# Antibody substitutions against an enamine/imine deaminase

The target is an enamine/imine deaminase from Rhodobacterales. Its site consists mainly of two loop stretches and a nearby helix, mixing charged side chains, nonpolar ones and exposed backbone.

Target sequence: MKKIETREAALPLGHYSQAIVSGDLVFVSGVLPIEPGAELDSSRSFKEQAECVLRNAAAILKEAGANLSNVVKATVYVTNIENWKDFDQAYAAAFGEHKPARAVAPVPNLHHGFDVEMELIASVSGN

Starting antibody Fv: VH: QVQLVETGGGLVQPGGSLRLSCEASEINLSDYEMTWVRQAPGKGLEWVSLILKSGRTYLSDSLKGRFTVSRDNSKNTMNLEMNSLRAGDTAVYYCARLRDRSRGDKPVWGQGTTVTVSS VL: AIQLTQSPSSLSASVGDRVTITCQATHDVHPYLNWYQQKPGKAPKLLIYDADNLATGVPSRFSGSGFGTTFTFTISSLQPEDIATYFCHQDRTAPFIFGPGTKVEIK

Predicted complex (target, then binder):
Amino acid sequence: MKKIETREAALPLGHYSQAIVSGDLVFVSGVLPIEPGAELDSSRSFKEQAECVLRNAAAILKEAGANLSNVVKATVYVTNIENWKDFDQAYAAAFGEHKPARAVAPVPNLHHGFDVEMELIASVSGN
Amino acid sequence: QVQLVETGGGLVQPGGSLRLSCEASEINLSDYEMTWVRQAPGKGLEWVSLILKSGRTYLSDSLKGRFTVSRDNSKNTMNLEMNSLRAGDTAVYYCARLRDRSRGDKPVWGQGTTVTVSS
Amino acid sequence: AIQLTQSPSSLSASVGDRVTITCQATHDVHPYLNWYQQKPGKAPKLLIYDADNLATGVPSRFSGSGFGTTFTFTISSLQPEDIATYFCHQDRTAPFIFGPGTKVEIK
């Protein structure tokens, strides 16, 4: 079991790892739209937040020896379901032709006042 | 043994430019997060810049616009371009390999190179 | 931007004494607070990383603790070779600054 930690993505702000590699599977913790090395800023647009989440997720996967095309499951939490279309556009741009299993669920709020959070499971066995 | 050697220091007049280089032995710099730190005579440590494995850079706010950090992977060097130098930039400049959070490698510091900005 | 302070700015103690240095941050930096030792004319040396982890090869008399904005560095039994200046350093949020330092001397 390997703990993943990279400054290419937002470092953990609590008692968790950015990801854990177990066998061929990569378990990515919930990714918030925190710019690496910057102060927290939840005032950015939903589109900017979604893009930040996807960039952070990609950086974490890269440190684990994977990339977005290895993602088998994405679970996405939003504070406003009206943002679904903007999320889907950013998501599709990042994943391209690859279509992971996905859920998008509304929640009352997210940590630090952010509007979106995503967790992932990826598999390196297809590499 | 891993060593970092800084070069390019010297005496320069205010408004001048210098380019510092940090050359590594026994490691590829692109595998690590690398930093510049400076220390004015008799003063504390001042963080200057960080460059990540990806090439993403961070620079001290007071130095943005005058200093640039870069890495040349073909020469295995990290560079600090310093422009519009002021007396307050007089310091010993250290390069360092930061602790690798994934690999757990021990940090390494160079011995420093001295920059003096004086009329 | 985040500011760091250290107390005391200097201290003098006897061999064998317990020495404690405090670092205060203006913003929560936990756990990304590190402690460095610097001897005159030498490059800094990492002692403690991420608040409370002892760096490889560092004697066990050195320790760190802290949470949120307040962090403590301790030498459990001061040795002659521990004469140095000690700096805290935060690397959570850019700029990744150092504290002003604490000079430790032997009586």
């Amino acid at each position: 079991m390997k703990k993943i930690e990279t400054r290419e993505a937002a470092l953990p702000l609590g008692h968790y790892s950015q990801a854990i590699v177990s066998g061929d599977l990569v378990f990515v913790s919930g990714v918030l739209p925190i710019e690496p090395g910057a102060e927290l800023d939840s005032s950015r647009s939903f589109k900017e937040q979604a893009e930040c989440v996807l960039r952070n997720a990609a950086a974490i996967l890269k440190e684990a020896g994977a990339n977005l095309s290895n993602v088998v499951k994405a679970t996405v939490y939003v504070t406003n379901i009206e943002n679904w279309k903007d999320f889907d556009q950013a998501y599709a741009a990042a994943f391209g032709e690859h279509k992971p299993a996905r859920a998008v669920a509304p929640v009352p709020n997210l940590h630090h006042g952010f509007d979106v959070e995503m967790e992932l499971i990826a598999s390196v066995s297809g590499n | 043994q891993v060593q970092l050697v800084e070069t390019g220091g010297g005496l320069v007049q205010p408004g001048g430019s210098l380019r510092l280089s940090c050359e590594a032995s026994e490691i590829n710099l692109s595998d690590y997060e690398m930093t510049w730190v400076r220390q004015a005579p008799g003063k504390g440590l001042e963080w200057v810049s960080l460059i990540l494995k990806s090439g993403r850079t961070y620079l001290s706010d007071s130095l943005k616009g005058r200093f640039t950090v870069s890495r040349d992977n073909s020469k295995n060097t990290m560079n600090l371009e310093m422009n519009s130098l002021r007396a307050g930039d007089t310091a010993v400049y250290y390069c360092a390999r930061l602790r690798d959070r994934s690999r757990g490698d021990k940090p390494v510091w160079g011995q420093g190179t001295t920059v003096t900005v004086s009329s | 931007a985040i500011q760091l302070t250290q107390s005391p700015s200097s201290l003098s103690a006897s061999v064998g004494d317990r020495v404690t240095i405090t670092c205060q941050a203006t913003h929560d930096v936990h756990p990304y607070l590190n402690w460095y030792q610097q001897k005159p004319g030498k490059a800094p040396k990492l002692l403690i990383y991420d608040a409370d982890n002892l760096a490889t090869g560092v004697p066990s008399r050195f320790s760190g603790s802290g949470f949120g904005t307040t962090f403590t560095f301790t030498i459990s039994s001061l040795q002659p070779e521990d004469i140095a200046t000690y700096f805290c350093h935060q690397d959570r949020t850019a700029p990744f600054i150092f504290g002003p330092g604490t000079k430790v001397e032997i009586k």

Binder residues are marked HC (heavy chain) or LC (light chain), and all others belong to the target. Numbering is sequential along each chain. Every structure and binding outcome here is a computer prediction, not a measurement.

## HC K106P

Q: Is the HC K106P mutant a poorer binder than the starting design?

A: No, it is predicted to bind far better and becomes the running best. Neither lysine nor proline at this CDR-H3 position steadily touches the target. Elsewhere, LC Y32 gains a hydrogen bond to E5 and LC R92 one to the P12 backbone, while HC Y58 releases P36 and G37. Proline may act indirectly by shaping the loop.

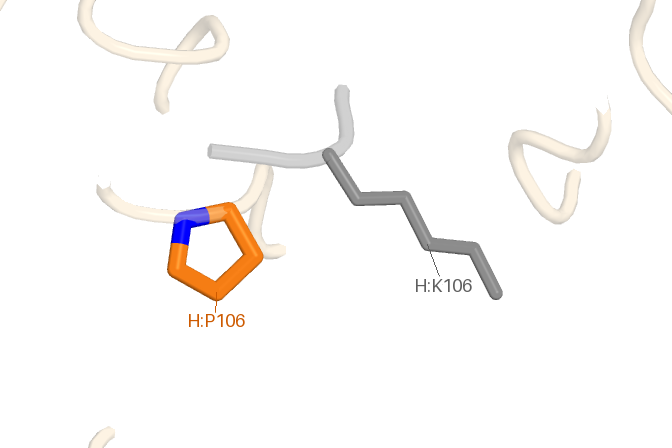
HC K106P, with the old side chain gray and the new one orange; target residues, blue in close-ups, are too distant to appear. These views use one predicted model apiece and draw its polar contacts as dashes; a bond that most other predictions lack is treated as absent in the text.

## HC L52Y

Q: Would the HC L52Y mutant outcompete the running best?

A: No, it is predicted to lose. Tyrosine, like leucine, rests against R7 and E8 from CDR-H2. HC R56 gains a salt bridge to E8, but the backbones of HC K53 and HC S54 lose their hydrogen bonds to it, suggesting that the larger ring displaces its neighbours.

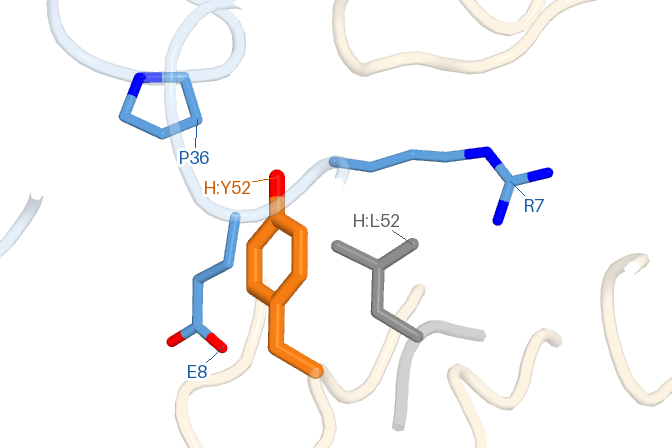
HC L52Y beside target R7, E8 and P36.

## LC F96D

Q: Is LC F96D an upgrade over the running best?

A: No, it is a predicted downgrade. This CDR-L3 residue trades packing against R7 for a salt bridge with it, while LC D91 loses its own bridge to R7. The new carboxylate may simply compete with the existing one.

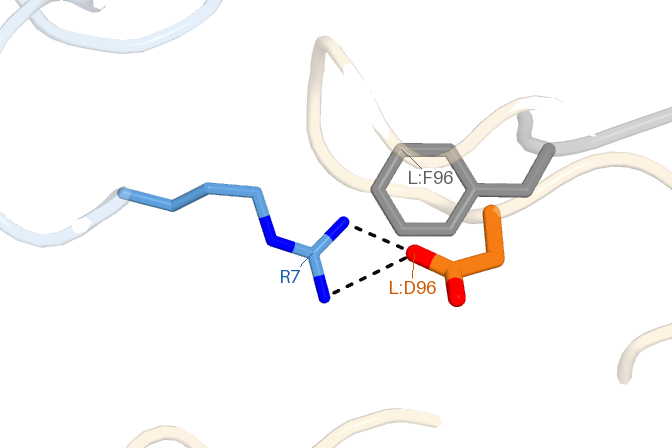
LC F96D beside target R7.

## HC R103P

Q: Is the HC R103P mutant a poorer binder than the running best?

A: Yes, its predicted binding is far poorer. The CDR-H3 arginine only grazes K2, and proline makes no lasting contact. LC Y32 loses E5, and LC R92 loses P12. The direct contacts hardly explain so large a drop; proline may distort the loop here.

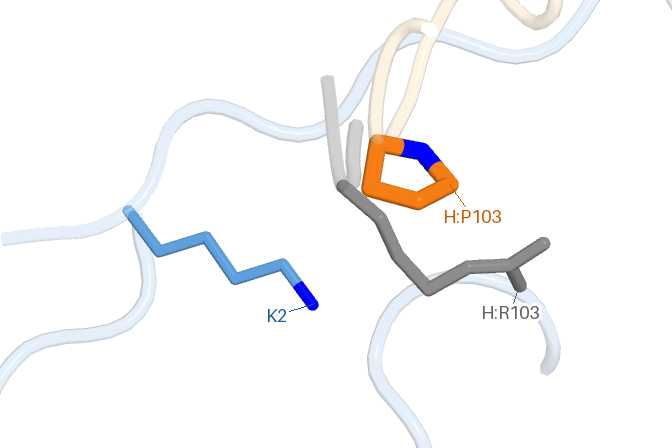
HC R103P near target K2.

## HC K53R

Q: Would the HC K53R mutant outcompete the running best?

A: No, it is expected to lose. Arginine keeps this CDR-H2 lysine's salt bridge to E63 and its backbone hydrogen bond to E8. However, the pose shifts and LC Y32 leaves E5, so accommodating the larger side chain may carry a cost elsewhere.

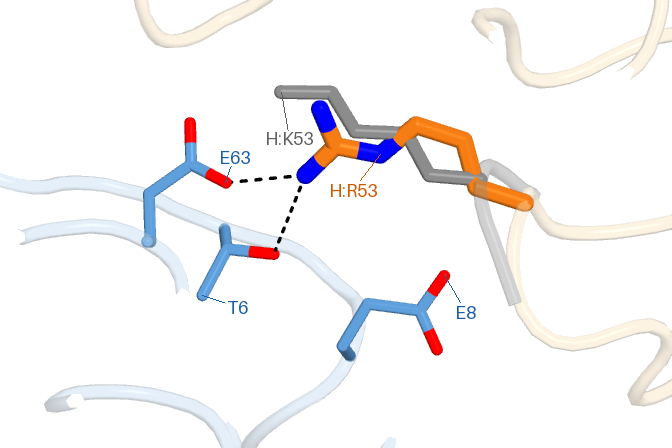
HC K53R with target T6, E8 and E63.

## LC Y32E

Q: Is LC Y32E an upgrade over the running best?

A: No, it is a large predicted downgrade. The CDR-L1 tyrosine lies against E5 and L11 and hydrogen-bonds to E5. With glutamate, the antibody cannot be placed reliably. Losing the ring and bringing negative charge near E5 are both plausible causes.

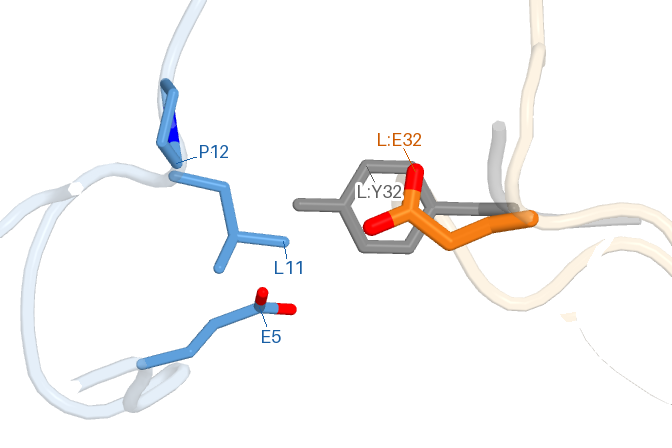
LC Y32E with target E5, L11 and P12.

## LC F96Y

Q: Is the LC F96Y mutant a poorer binder than the running best?

A: No, it is predicted to be about equivalent, and phenylalanine stays. In a shifted pose, tyrosine only brushes R7 and G37, while LC R92 gains packing against L13. Set beside aspartate, this suggests that an uncharged ring matters more than close contact with R7.

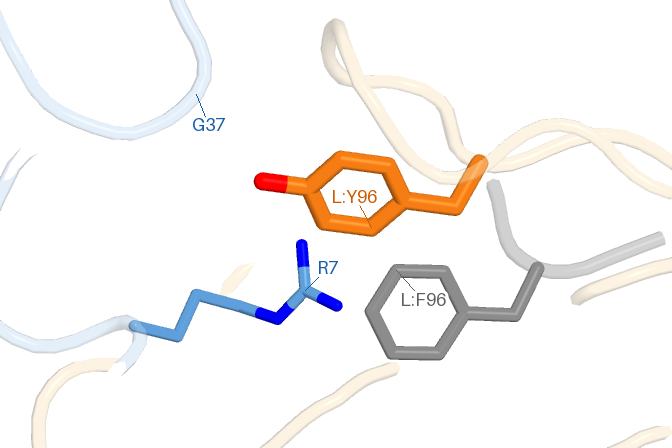
LC F96Y near target R7 and G37.

## HC K53F

Q: Would the HC K53F mutant outcompete the running best?

A: No, it is predicted to lose. Phenylalanine keeps the backbone hydrogen bond to E8 and packs against that residue, but the E63 salt bridge disappears and the pose moves. Since arginine also falls short, both lysine's charge and its shape seem to count.

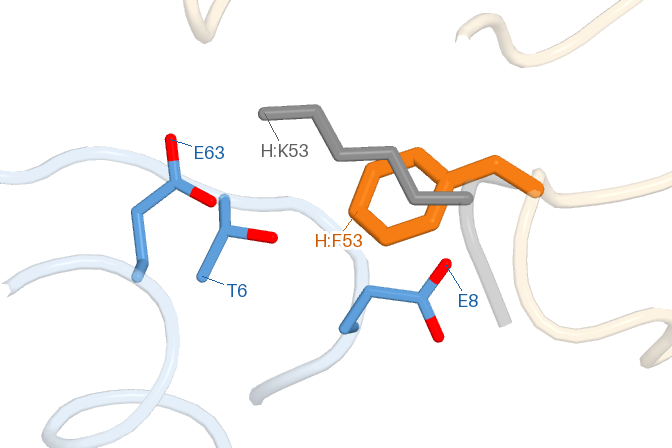
HC K53F with target T6, E8 and E63.

## HC L52V

Q: Is HC L52V an upgrade over the running best?

A: No, it is a computed downgrade. The shorter valine still touches E8 but no longer reaches R7, and a new salt bridge from HC R56 to E8 does not compensate. Leucine appears to fit better than either a smaller or a larger side chain.

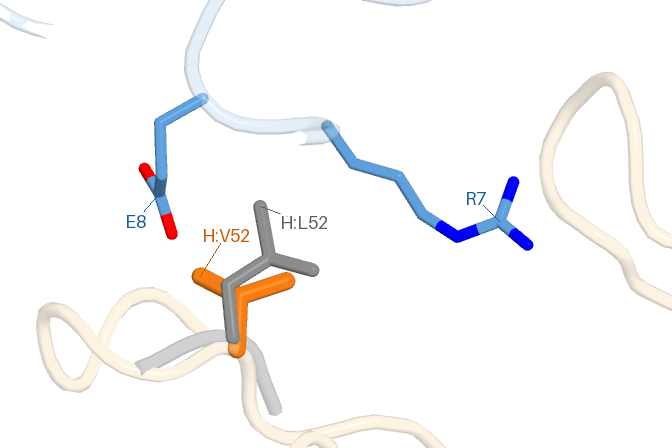
HC L52V beside target R7 and E8.

## LC P31Y

Q: Is the LC P31Y mutant a poorer binder than the running best?

A: No, it is predicted to bind better and is carried forward. Proline has no steady contact, whereas tyrosine lightly touches P12 and G14. The pose shifts: LC H30 meets L13, HC R101 regains L11 and HC Y58 regains P36, though LC Y32 loses E5. Replacing proline may let CDR-L1 settle along the target loop.

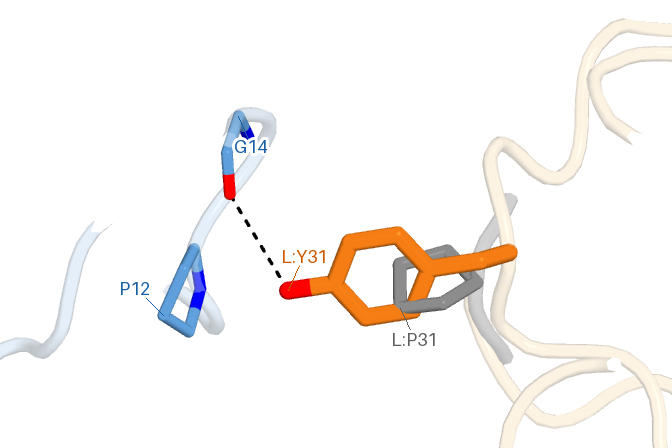
LC P31Y near target P12 and G14, with the old binder laid onto the new pose.

## HC E33D

Q: Would the HC E33D mutant outcompete the running best?

A: Yes, it is expected to, and it becomes the running best. This CDR-H1 substitution gives up packing and a salt bridge with R7, leaving aspartate near the similarly charged E8. The contacts do not explain the gain.

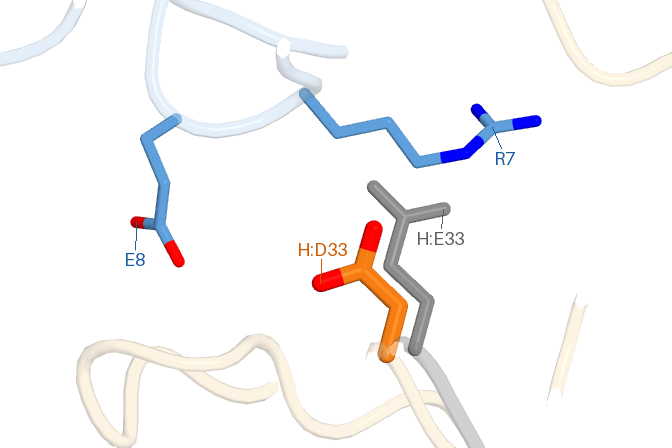
HC E33D beside target R7 and E8.

## HC Y58M

Q: Is HC Y58M an upgrade over the running best?

A: No, it is a predicted sideways move and is not kept. The CDR-H2 tyrosine hydrogen-bonds to the P36 backbone and rests on G37, whereas methionine only skims both. Those contacts appear dispensable.

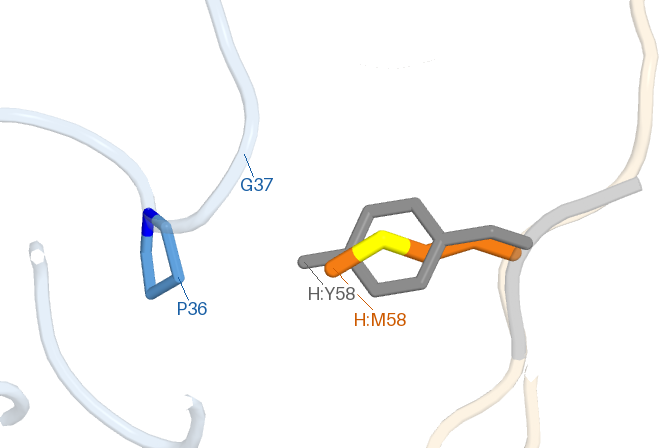
HC Y58M near target P36 and G37.

## HC D100R

Q: Is the HC D100R mutant a poorer binder than the running best?

A: Yes, its modelled binding is far poorer. Arginine replaces a like-charge pairing with E63 by a salt bridge. Yet its CDR-H3 neighbours suffer: HC R101 loses L11, and HC S102 loses its hydrogen bond to the E5 backbone. Aspartate may help hold the loop in shape.

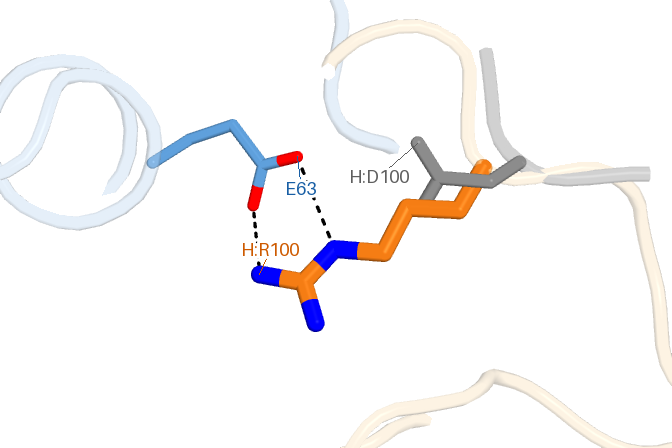
HC D100R beside target E63.

## LC T93I

Q: Would the LC T93I mutant outcompete the running best?

A: Yes, it is predicted to, and the substitution is kept. Both threonine and isoleucine pack against A38 and E39 from CDR-L3. The larger, nonpolar isoleucine probably covers the alanine methyl and the glutamate's carbon stem more fully.

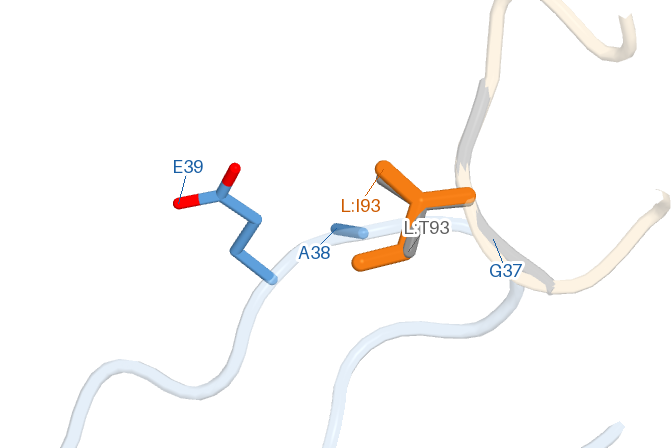
LC T93I with target G37, A38 and E39.

## LC Y32R

Q: Is LC Y32R an upgrade over the running best?

A: No, it is a steep predicted downgrade. Arginine forms a salt bridge with E5 but surrenders tyrosine's packing against L11 and P12 and its hydrogen bond to the P12 backbone. New HC contacts with R7 do not compensate. With both charges faring badly, tyrosine's ring seems important.

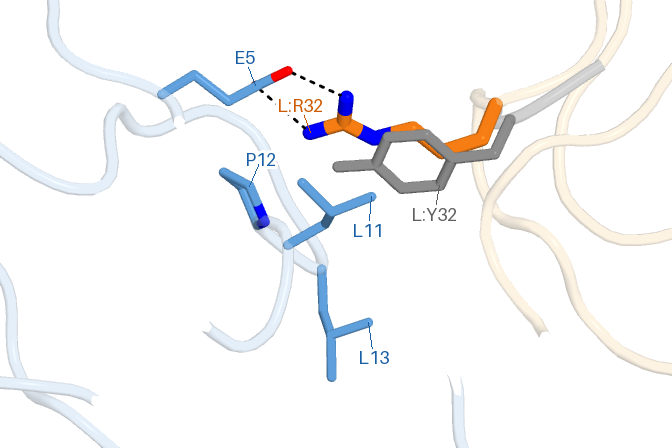
LC Y32R with target E5, L11, P12 and L13.

## LC I93N

Q: Is the LC I93N mutant a poorer binder than the running best?

A: Yes, it is predicted to be poorer. Asparagine touches G37 instead of A38 and E39, and HC Y58 and HC R101 lose contacts too. This supports a preference for nonpolar bulk here.

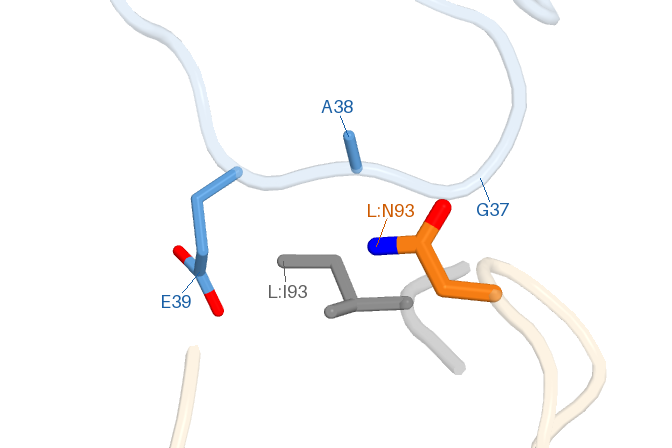
LC I93N with target G37, A38 and E39.

## LC A94S

Q: Would the LC A94S mutant outcompete the running best?

A: Plausibly not; they are predicted to be evenly matched, so alanine stays. This CDR-L3 position hydrogen-bonds to G37 backbone to backbone, which either residue can do. LC I93 loses its packing against A38 at no evident cost.

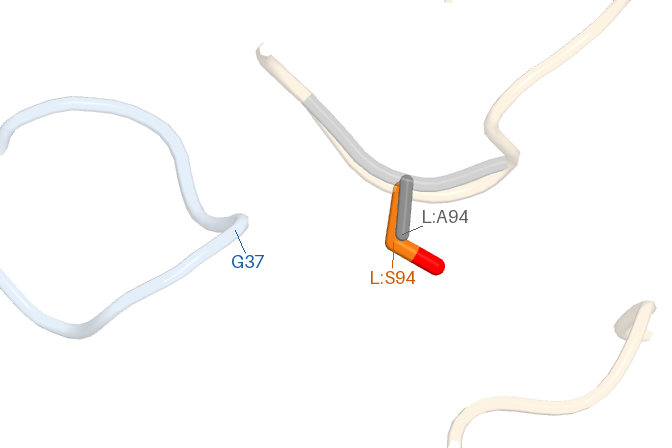
LC A94S beside target G37.

## HC E33D and K106P with LC P31Y and T93I

The best design overall carries these four substitutions. It is predicted to bind far better than the start, and its interface is modelled with confidence.

Final sequence: VH: QVQLVETGGGLVQPGGSLRLSCEASEINLSDYDMTWVRQAPGKGLEWVSLILKSGRTYLSDSLKGRFTVSRDNSKNTMNLEMNSLRAGDTAVYYCARLRDRSRGDPPVWGQGTTVTVSS VL: AIQLTQSPSSLSASVGDRVTITCQATHDVHYYLNWYQQKPGKAPKLLIYDADNLATGVPSRFSGSGFGTTFTFTISSLQPEDIATYFCHQDRIAPFIFGPGTKVEIK

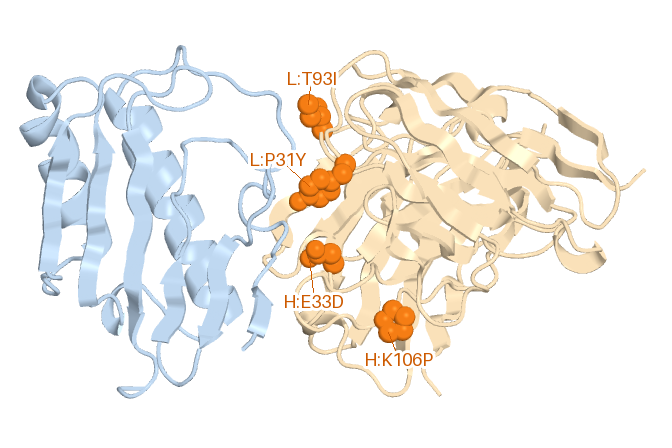
The final complex, with the target pale blue, the binder pale orange and the side chains that differ from the start as orange spheres.

## What the target wants from a binder

The predictions favor tyrosine at LC 32 against L11 and P12, a mid-sized leucine at HC 52 against R7 and E8, lysine at HC 53 facing E63, and nonpolar isoleucine at LC 93 over A38 and E39. They also favor an aromatic ring at LC 96, tyrosine at LC 31 and, for less evident reasons, proline at HC 106 and aspartate at HC 33. Salt bridges from LC D91 to R7 and HC R101 to E5 are present but untested, while HC 58 and LC 94 tolerate the substitutions tried.

The predictions argue against charge at LC 32, aspartate at LC 96, asparagine at LC 93, proline at HC 103 and arginine at HC 100. Above all, they discourage adding a salt bridge at the expense of existing packing and backbone hydrogen bonds.